What does a binder do with a tryptophan on the face it has to cover? That residue is the landmark of this site on the target, an ArpU family transcriptional regulator, or possibly one domain of it. The indole is broad, flat and mostly nonpolar, but lysines, arginines and a glutamate surround it, so a binder must satisfy greasy and charged neighbors at once. Every structure and outcome here is computed, from models and interface scores; none is measured by experiment.

Target sequence: MVNLGLFPEIDEVETRKAVSKFLTKDLERLLLMSGHDLLDLKSPQLSQAPGHSNGKNHAEASIIRGLNAEAMVKAVADTIAHCSENSQKVLLGLFIYQKSWYEVQKTLFCEHNKLGYTRQKALYDFADSFDYWQRVNRCEPIIDLHRYK

The binder is an antibody Fv, with a heavy chain (HC) and a light chain (LC), each numbered sequentially from its own first residue.

Starting binder: VH: DVQLQESGPSLVKPSQTLSLTCSVTGDTYDIPFWSWIRKFPGNRLEYMGYVEMRGHTHYNPSLKSRISITRDTSKNQYYLDLNSVTTEDTATYYCANGSLDYWGQGTLVTVSA VL: DIVLTQSPATLSVTPGNSVSLSCRASQSISDSLHWYQQKSHESPRLLIKYASESESGIPSRFRGRGRGTRFRLSINSVETEDFGMYFCQQSYSSVLTFGGGTKLEIK

Here is the predicted structure of the unmutated complex.
């Protein structure tokens, strides 16, 4: 994208690092806080089944954080479900199902290094579309995973 | 950004296990796995295998009975163990990322009695 | 395993002249062929990925081409800093392999 000085220039590498960290560490925390697990993300999430209660014995702010975490988990699921077919397979395979590189290669029918570039694209595309799905799920706050130069 | 450094003994006796450490600095979340490669005297390169952040491995079949690649993600360290070495395992050992565009500086390991 | 055969083993050239290095694969590997430079006492450096894509920061005098089983690396107007070893490497198979190398040396 040509930067005409109208938009902050995105740092693609740092954005991918942020998305990767979010999908590995932050997502684990969000699942715990909302009472969901990774299995809730393995298929298109079409039902609004409530998660387990968490944050008992805490103040009203703890309950609000649990509800916000659930909205964020749903936003993650929606973002993945609406990525391109290849991006969805990569995000589900490597980050949600936690399959090996070799297993995901077979699913995508792609060679060793090509999966690396597909992963990079999937992470970047996740960041691009994640804002919309957070808004659809009424997440608060809205998290921007882009990093800027 | 990401920097790799190999470390370990420079001399190993035959029949022992060669053990090396790859220390990685920088944020590694954009790098899905880490490889070991070795260069023999005479400039022949051999891909040895890789380990993923989650612990999955894939090894060169020629080494499968002798090689183990592991990691400690809390330390950003990746380890190579090569069992039952012979003088034919004398080489410069490199760690690298999975697409082989970031390489360590390499460490020479000599196997001799 | 996919065998990569590089030729010539040694290539002597006067700086300023152009050269071409060959890499042949024992089976079709599509465009999954990459070129590395290794100078004495340095780590390998990626020059060209996927047969013809220049890595960031690589001088334009390095150009790759090929597909299938036959690949070439061209260096236009060789500079003194270009002398060293050149390796091809394939990523088509899960068992990654390297060619035997071509030594580029001053004539």
């Amino acid at each position: 994208m040509v930067n005409l000085g109208l938009f902050p220039e995105i740092d693609e590498v740092e954005t991918r690092k942020a998305v990767s960290k979010f999908l590995t560490k932050d997502l684990e925390r969000l699942l715990l806080m909302s009472g969901h697990d990774l299995l809730d993300l393995k298929s298109p999430q079409l039902s609004q089944a409530p998660g387990h209660s968490n944050g008992k014995n805490h103040a009203e702010a703890s309950i609000i954080r649990g509800l916000n975490a659930e909205a964020m988990v749903k936003a993650v699921a929606d973002t993945i479900a609406h990525c391109s077919e290849n991006s969805q397979k990569v995000l589900l395979g490597l980050f949600i199902y936690q399959k090996s590189w070799y297993e995901v290669q077979k699913t995508l029918f792609c060679e060793h290094n090509k999966l690396g570039y597909t992963r990079q694209k999937a992470l970047y595309d996740f960041a691009d579309s994640f804002d919309y799905w957070q808004r659809v799920n009424r997440c608060e706050p809205i998290i921007d995973l882009h990093r800027y130069k | 950004d990401v920097q790799l450094q190999e470390s370990g003994p420079s001399l190993v006796k035959p029949s022992q296990t060669l053990s090396l450490t790859c220390s990685v600095t920088g944020d590694t979340y954009d790098i899905p796995f880490w490889s070991w490669i070795r260069k023999f005297p005479g400039n022949r390169l051999e891909y040895m295998g890789y380990v993923e952040m989650r612990g999955h491995t894939h090894y060169n079949p020629s080494l499968k009975s002798r090689i183990s690649i592991t990691r400690d993600t809390s330390k950003n360290q990746y380890y190579l163990d090569l069992n039952s070495v012979t003088t034919e395992d004398t080489a410069t050992y490199y760690c690298a990322n999975g697409s082989l565009d970031y390489w360590g500086q390499g460490t020479l390991v000599t196997v001799s009695a | 395993d996919i065998v990569l055969t590089q030729s010539p083993a040694t290539l002597s050239v006067t700086p300023g002249n152009s050269v071409s290095l060959s890499c042949r694969a024992s089976q079709s590997i599509s465009d999954s062929l990459h070129w590395y430079q290794q100078k004495s006492h340095e780590s390998p450096r990626l020059l060209i990925k996927y047969a013809s894509e220049s890595e960031s920061g690589i001088p334009s005098r390095f150009r790759g081409r090929g597909r299938g089983t036959r690949f070439r690396l061209s260096i236009n107007s060789v500079e003194t800093e270009d002398f060293g070893m050149y390796f091809c490497q394939q990523s088509y198979s899960s068992v990654l392999t390297f060619g035997g190398g071509t030594k580029l040396e001053i004539k």

The tryptophan is W101 of the target. In the starting model, HC P32, F33, Y50 and E52 all touch it. HC Y29 and D30 face the target's basic helix residues, R16 and K17 among them, while LC S32, Y50 and S91 gather around target E111. Each variant below makes one change to the parent sequence, meaning the best design so far, and the starting binder is the first parent.

What happens when a light-chain serine becomes an acid? LC S32, in CDR-L1, hydrogen-bonds to target E111. The change is S32D.

Prediction: the variant ranks about the same, and the parent sequence stays. D32 now sits near E111, a like charge, but forms a salt bridge with target K114. LC Y50 loses its contact with N113. Repulsion and attraction may roughly offset each other.

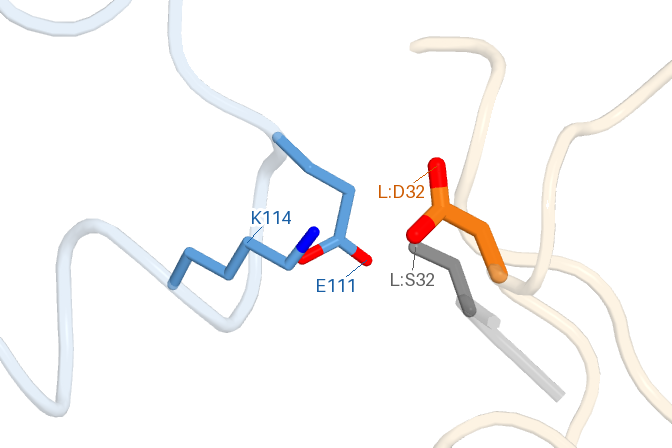
LC S32D beside target E111 and K114, with the old side chain gray, the new one orange and the target's residues blue. Dashes in these pictures mark polar contacts in a single prediction; the text goes by what most predictions agree on, which may be fewer bonds.

Does the heavy chain need its CDR-H2 tyrosine beside the tryptophan? HC Y50 packs against target W101 and H112. The change is Y50D, a small acid for a large aromatic.

Prediction: no real difference; the variant ranks level with the parent sequence, which is kept. D50 gives up both packing contacts and hydrogen-bonds to target Y102. Perhaps the new polar contact compensates for the lost aromatic surface.

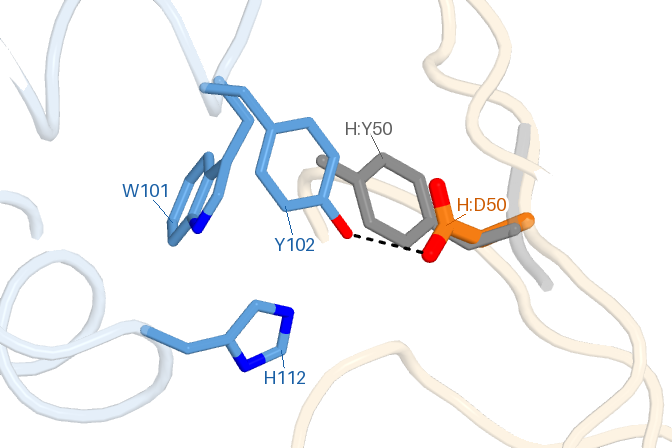
HC Y50D, shown with target W101, Y102 and H112.

Now turn to the basic patch. HC D30, in CDR-H1, packs against target R16 and K17 and forms a salt bridge with R16. What if a bulky aromatic takes its place, as D30W?

Prediction: the change is predicted to impair binding severely, so the parent sequence stands. The model does not place this variant with confidence, so its new contacts cannot be read. The likely reason is the loss of a negative charge facing two positive residues.

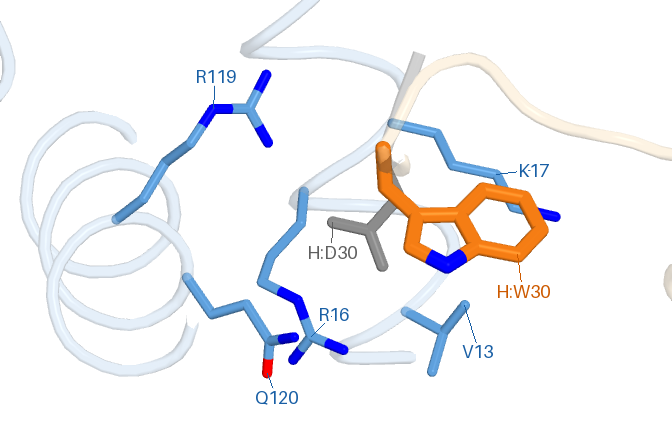
HC D30W, shown with target V13, R16, K17, R119 and Q120.

Could a polar but uncharged side chain do the job at the same position? D30Q again starts from an aspartate that pairs with R16 and touches K17, and it keeps hydrogen-bonding ability while removing the charge.

Prediction: this variant also ranks far worse, and D30 remains in the parent sequence. Again no reliable placement emerges, so the contacts are silent. Glutamine and tryptophan differ in size and polarity but both lack the negative charge, which points to charge as the likely need.

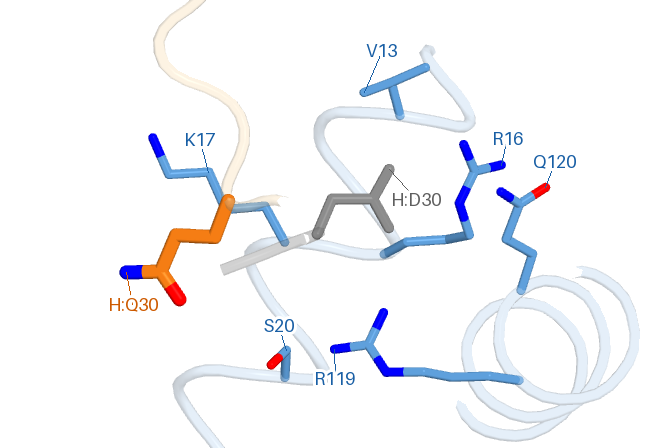
HC D30Q, shown with target V13, R16, K17, S20, R119 and Q120.

HC P32, also in CDR-H1, packs against target W101 and R119. Is a longer, polar side chain as good there? The change is P32Q.

Prediction: the variant ranks worse than the parent sequence, which is unchanged. Q32 still touches W101 and R119, so the difference appears next door. HC Y29 loses its backbone hydrogen bond to S20 and its contact with K25, and D30 loses packing on R16, although D27 gains a salt bridge with K17. One plausible reading is that replacing proline, a rigid residue, disturbs the neighboring loop residues.

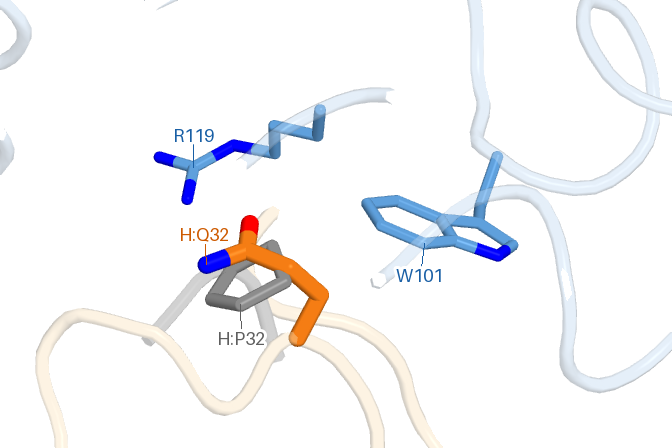
HC P32Q, shown with target W101 and R119.

Back to the light chain, where S91 in CDR-L3 hydrogen-bonds to target E111 and packs against N113. Valine is similar in size to serine but nonpolar. Can S91V substitute?

Prediction: binding is predicted to suffer badly, and the parent sequence keeps its serine. The variant has no trustworthy pose of its own, so no new contacts can be described. A valine side chain cannot hydrogen-bond to the glutamate, which probably contributes.

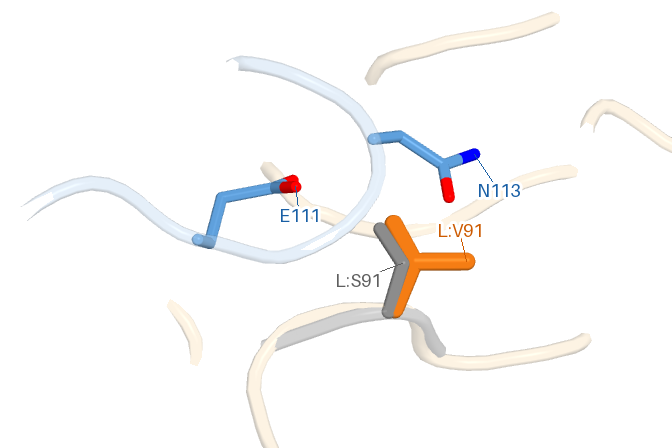
LC S91V laid onto the earlier design's pose, shown with target E111 and N113.

If a negative charge faces the basic patch at D30, would another one help next door? HC Y29, in CDR-H1, packs against target K17, S20, K21 and K25, and its backbone hydrogen-bonds to S20 and R119. The change is Y29D.

Prediction: the variant ranks worse, leaving the parent sequence in place. D29 touches only K17. D27 gains a salt bridge with K17 but comes near E14, a like charge, and D30 gains a salt bridge with R119. The extra charge pairings apparently do not repay the lost tyrosine surface.

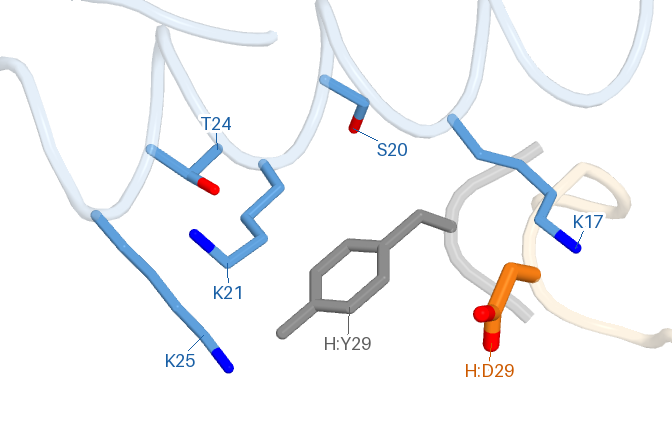
HC Y29D, shown with target K17, S20, K21, T24 and K25.

Suppose the same tyrosine, with its four packing partners and two backbone hydrogen bonds, gives way to something small and neutral. How does Y29S fare?

Prediction: it too is predicted to impair binding, and Y29 stays in the parent sequence. S29 keeps only the K17 contact. D27 and D30 gain the same salt bridges as before, with D27 again near E14, but D30 no longer packs on K17 and LC S32 loses its hydrogen bond to E111. Since serine and aspartate are both much smaller than tyrosine, lost contact area is the likely common cause.

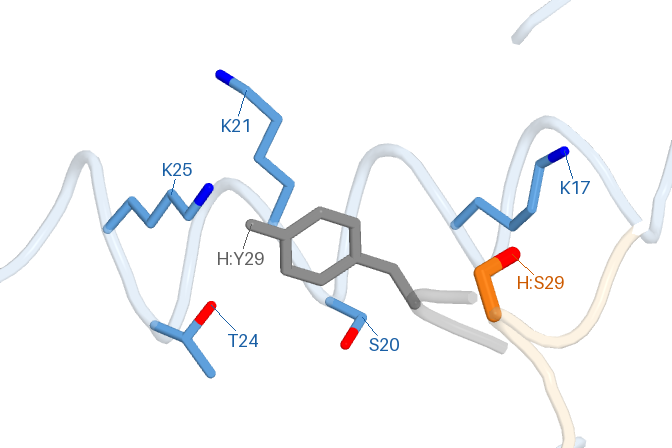
HC Y29S, shown with target K17, S20, K21, T24 and K25.

What about a large aromatic where HC P32 rests on W101 and R119? The change is P32W.

Prediction: the variant ranks about the same, so the parent sequence carries on with proline. W32 keeps both contacts and adds L94 and F95, while D30 gains a backbone hydrogen bond to R119. Against that, Y29 loses K25 and HC Y50 loses W101. The wider nonpolar contact may simply be balanced by those losses.

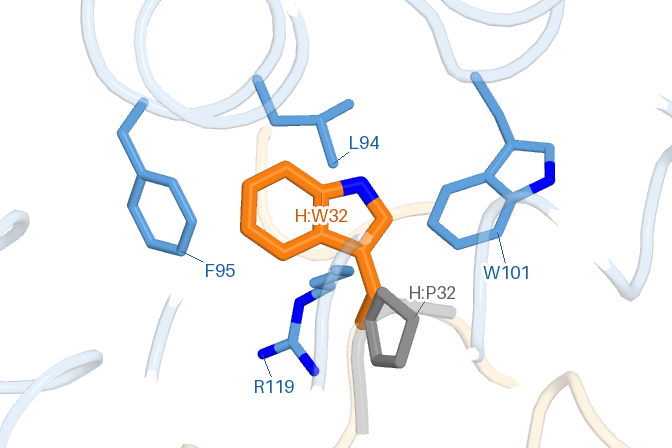
HC P32W, shown with target L94, F95, W101 and R119.

Consider HC H58, in CDR-H2, which packs against target Y102. Does it matter whether the ring there is a polar histidine or a nonpolar phenylalanine? The change is H58F.

Prediction: the variant ranks better and becomes the new parent sequence, so F58 is carried forward. Yet F58 makes no steady contact with the target, and even the Y102 contact is gone. The contacts do not explain the gain.

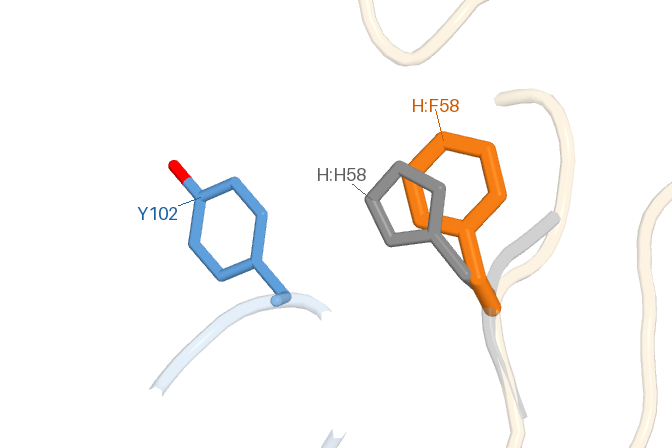
HC H58F, shown with target Y102.

HC F33, in CDR-H1, packs against both W101 and H112 of the target. Must the residue facing the tryptophan be aromatic, or will a smaller nonpolar one serve? The change is F33L.

Prediction: binding is predicted to improve, and L33 joins F58 in the parent sequence. L33 still packs on W101 but releases H112, to which the backbone of HC G98 now hydrogen-bonds. LC S32 loses its packing on E111. Leucine remains nonpolar, as suits the tryptophan, and its smaller size may give the G98 loop room to reach H112.

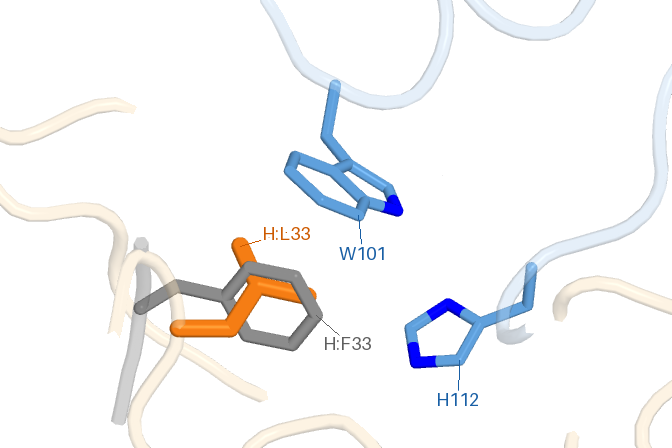
HC F33L, shown with target W101 and H112.

How much of HC Y29's value lies in its hydroxyl? The tyrosine packs on K17, S20, K21 and K25, with backbone hydrogen bonds to S20 and R119. Y29F removes the hydroxyl and keeps the ring.

Prediction: the variant ranks worse, so the parent sequence retains tyrosine. Strikingly, F29 makes every one of the same listed contacts. The hydroxyl is the only chemical difference, so its polarity probably matters, but the contacts do not show how.

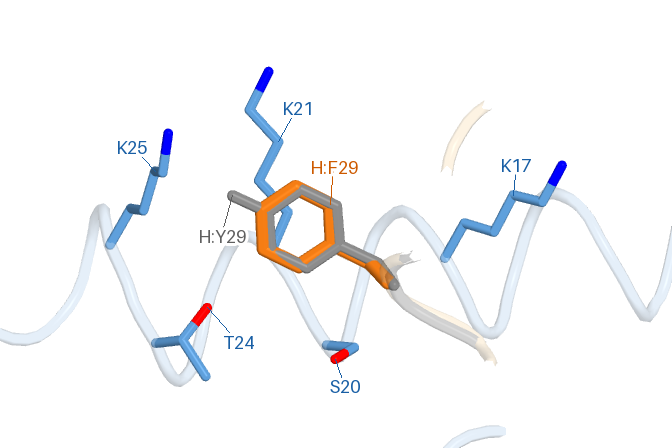
HC Y29F, shown with target K17, S20, K21, T24 and K25.

HC R54, in CDR-H2, touches target Q98 and hydrogen-bonds to it, and also to the backbone of L94. What if this positive, polar side chain becomes a nonpolar ring, as R54F?

Prediction: the variant ranks better, and F54 enters the parent sequence alongside F58 and L33. The hydrogen bonds go; F54 packs against T24 and Q98 instead. This face of the target is rich in lysine and arginine, so removing a positive charge from the binder may help.

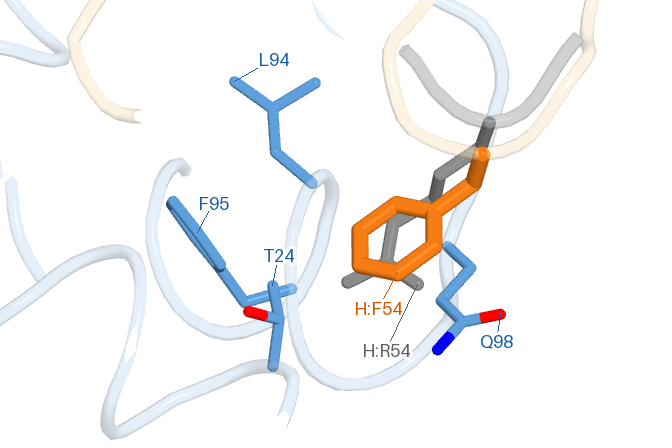
HC R54F, shown with target T24, L94, F95 and Q98.

Proline 32 of the heavy chain still packs on W101 and R119. Would phenylalanine, an aromatic smaller than tryptophan, suit that spot? The change is P32F.

Prediction: this variant ranks worse, and the parent sequence keeps P32. F32 retains W101 and R119 and adds L94 and F95, and D30 gains a backbone hydrogen bond to R119. More contacts, then, but no better rank; the contacts offer no clear reason.

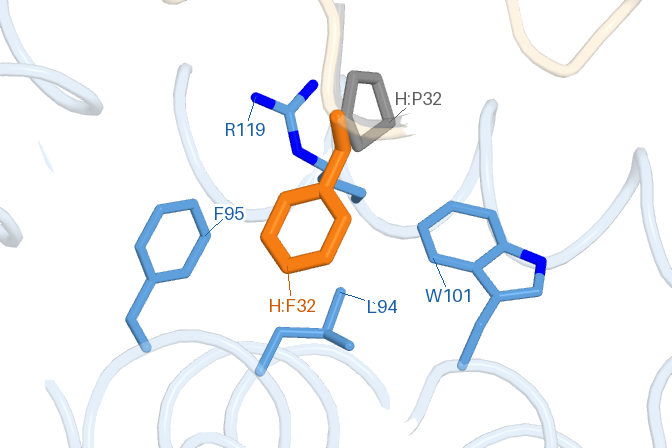
HC P32F, shown with target L94, F95, W101 and R119.

Can CDR-H3 contribute more? HC S99 makes only marginal contact with target N113. The change is S99H, which offers a larger, polar ring.

Prediction: the variant ranks about the same, and the parent sequence is untouched. H99 hydrogen-bonds to the backbone of N113 and packs on N113, G116 and Y117. Larger size explains the added reach, but not why it brings no predicted benefit.

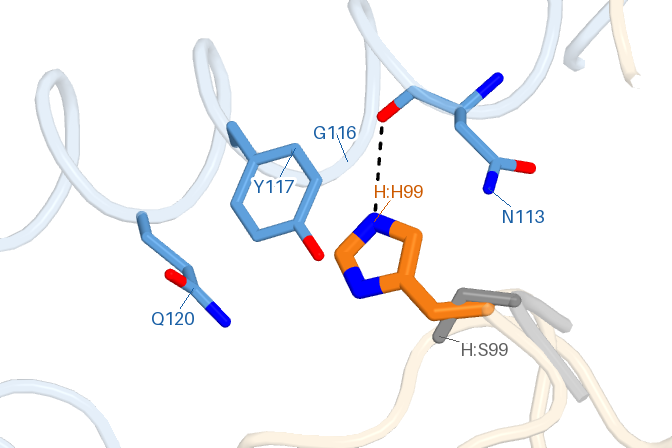
HC S99H, shown with target N113, G116, Y117 and Q120.

HC M53, in CDR-H2, has only faint contact with target S20, T24, F95 and R119. Would a tyrosine grip this area more firmly? The change is M53Y.

Prediction: there is no meaningful shift in rank, so M53 stays in the parent sequence. Y53 packs on T24 alone. One firmer contact in place of several weak ones may amount to an even trade.

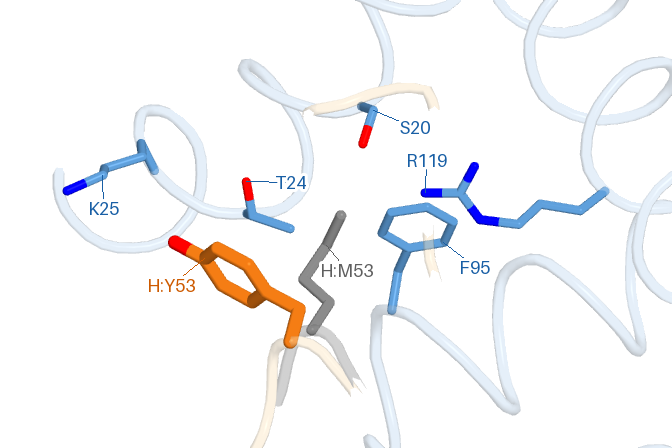
HC M53Y, shown with target S20, T24, K25, F95 and R119.

Finally, what if the residue facing the tryptophan becomes charged? HC L33 packs on W101. The change is L33D.

Prediction: the variant ranks far worse, and the parent sequence holds. D33 hydrogen-bonds to H112 but loses W101. The G98 backbone hydrogen bond to H112 disappears, as does LC L96's packing on H112. A charged side chain is probably a poor match for the nonpolar face of the tryptophan.

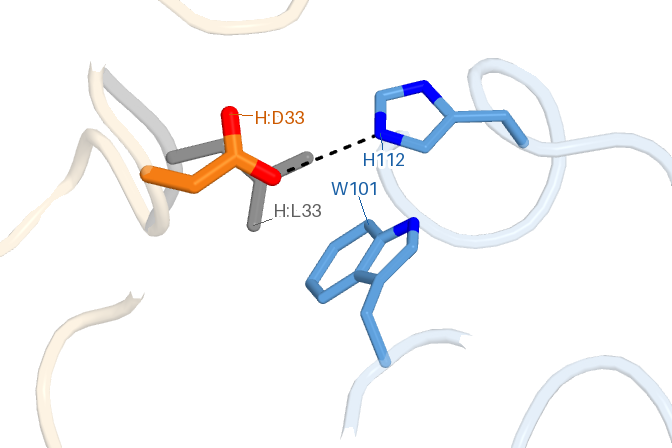
HC L33D, shown with target W101 and H112.

The best design overall is therefore the parent sequence carrying three heavy-chain changes, H58F, F33L and R54F. It is predicted to rank far better than the starting binder.

Final binder: VH: DVQLQESGPSLVKPSQTLSLTCSVTGDTYDIPLWSWIRKFPGNRLEYMGYVEMFGHTFYNPSLKSRISITRDTSKNQYYLDLNSVTTEDTATYYCANGSLDYWGQGTLVTVSA VL: DIVLTQSPATLSVTPGNSVSLSCRASQSISDSLHWYQQKSHESPRLLIKYASESESGIPSRFRGRGRGTRFRLSINSVETEDFGMYFCQQSYSSVLTFGGGTKLEIK

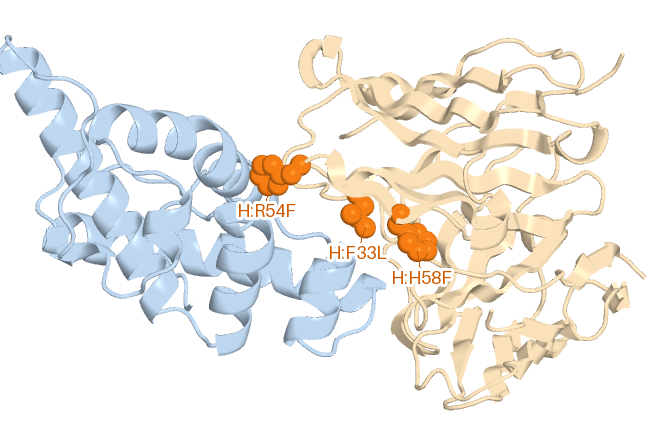
The whole final complex, with the target pale blue, the binder pale orange and the side chains that differ from the start as orange spheres.

What, then, does this target want from a binder? Around W101, the predictions favor a nonpolar side chain at HC 33: leucine ranks above phenylalanine, and aspartate is strongly disfavored. Proline remains the choice at HC 32, since glutamine and phenylalanine rank worse and tryptophan only matches it. Extra aromatic contact there is no guarantee of a gain.

Facing the basic helix residues, HC 30 appears to need a negative charge, as neither tryptophan nor glutamine replaces aspartate. That lesson does not extend to HC 29, where tyrosine outranks aspartate, serine and phenylalanine; both the ring and its hydroxyl seem to count. At HC 54, phenylalanine is favored over arginine, in keeping with a target face already crowded with positive charge.

Near E111, LC 91 favors a small polar serine over valine, though valine is the only alternative tried. LC 32 accepts serine or aspartate equally. LC Y50 touches E111, K114 and Y117 in the final model, but it is never varied, so its importance is only suggested.

Other positions teach caution. HC 50, 53 and 99 tolerate the changes tried, even when contacts shift noticeably, and HC 58 prefers phenylalanine to histidine for reasons the contacts do not reveal. The predictions favor keeping the acid at HC 30, the tyrosine at HC 29 and a greasy residue against W101, while avoiding charge at HC 33 and the loss of the serine at LC 91. Counting contacts alone is a poor guide here: some variants gain them without ranking better, and others lose them and improve.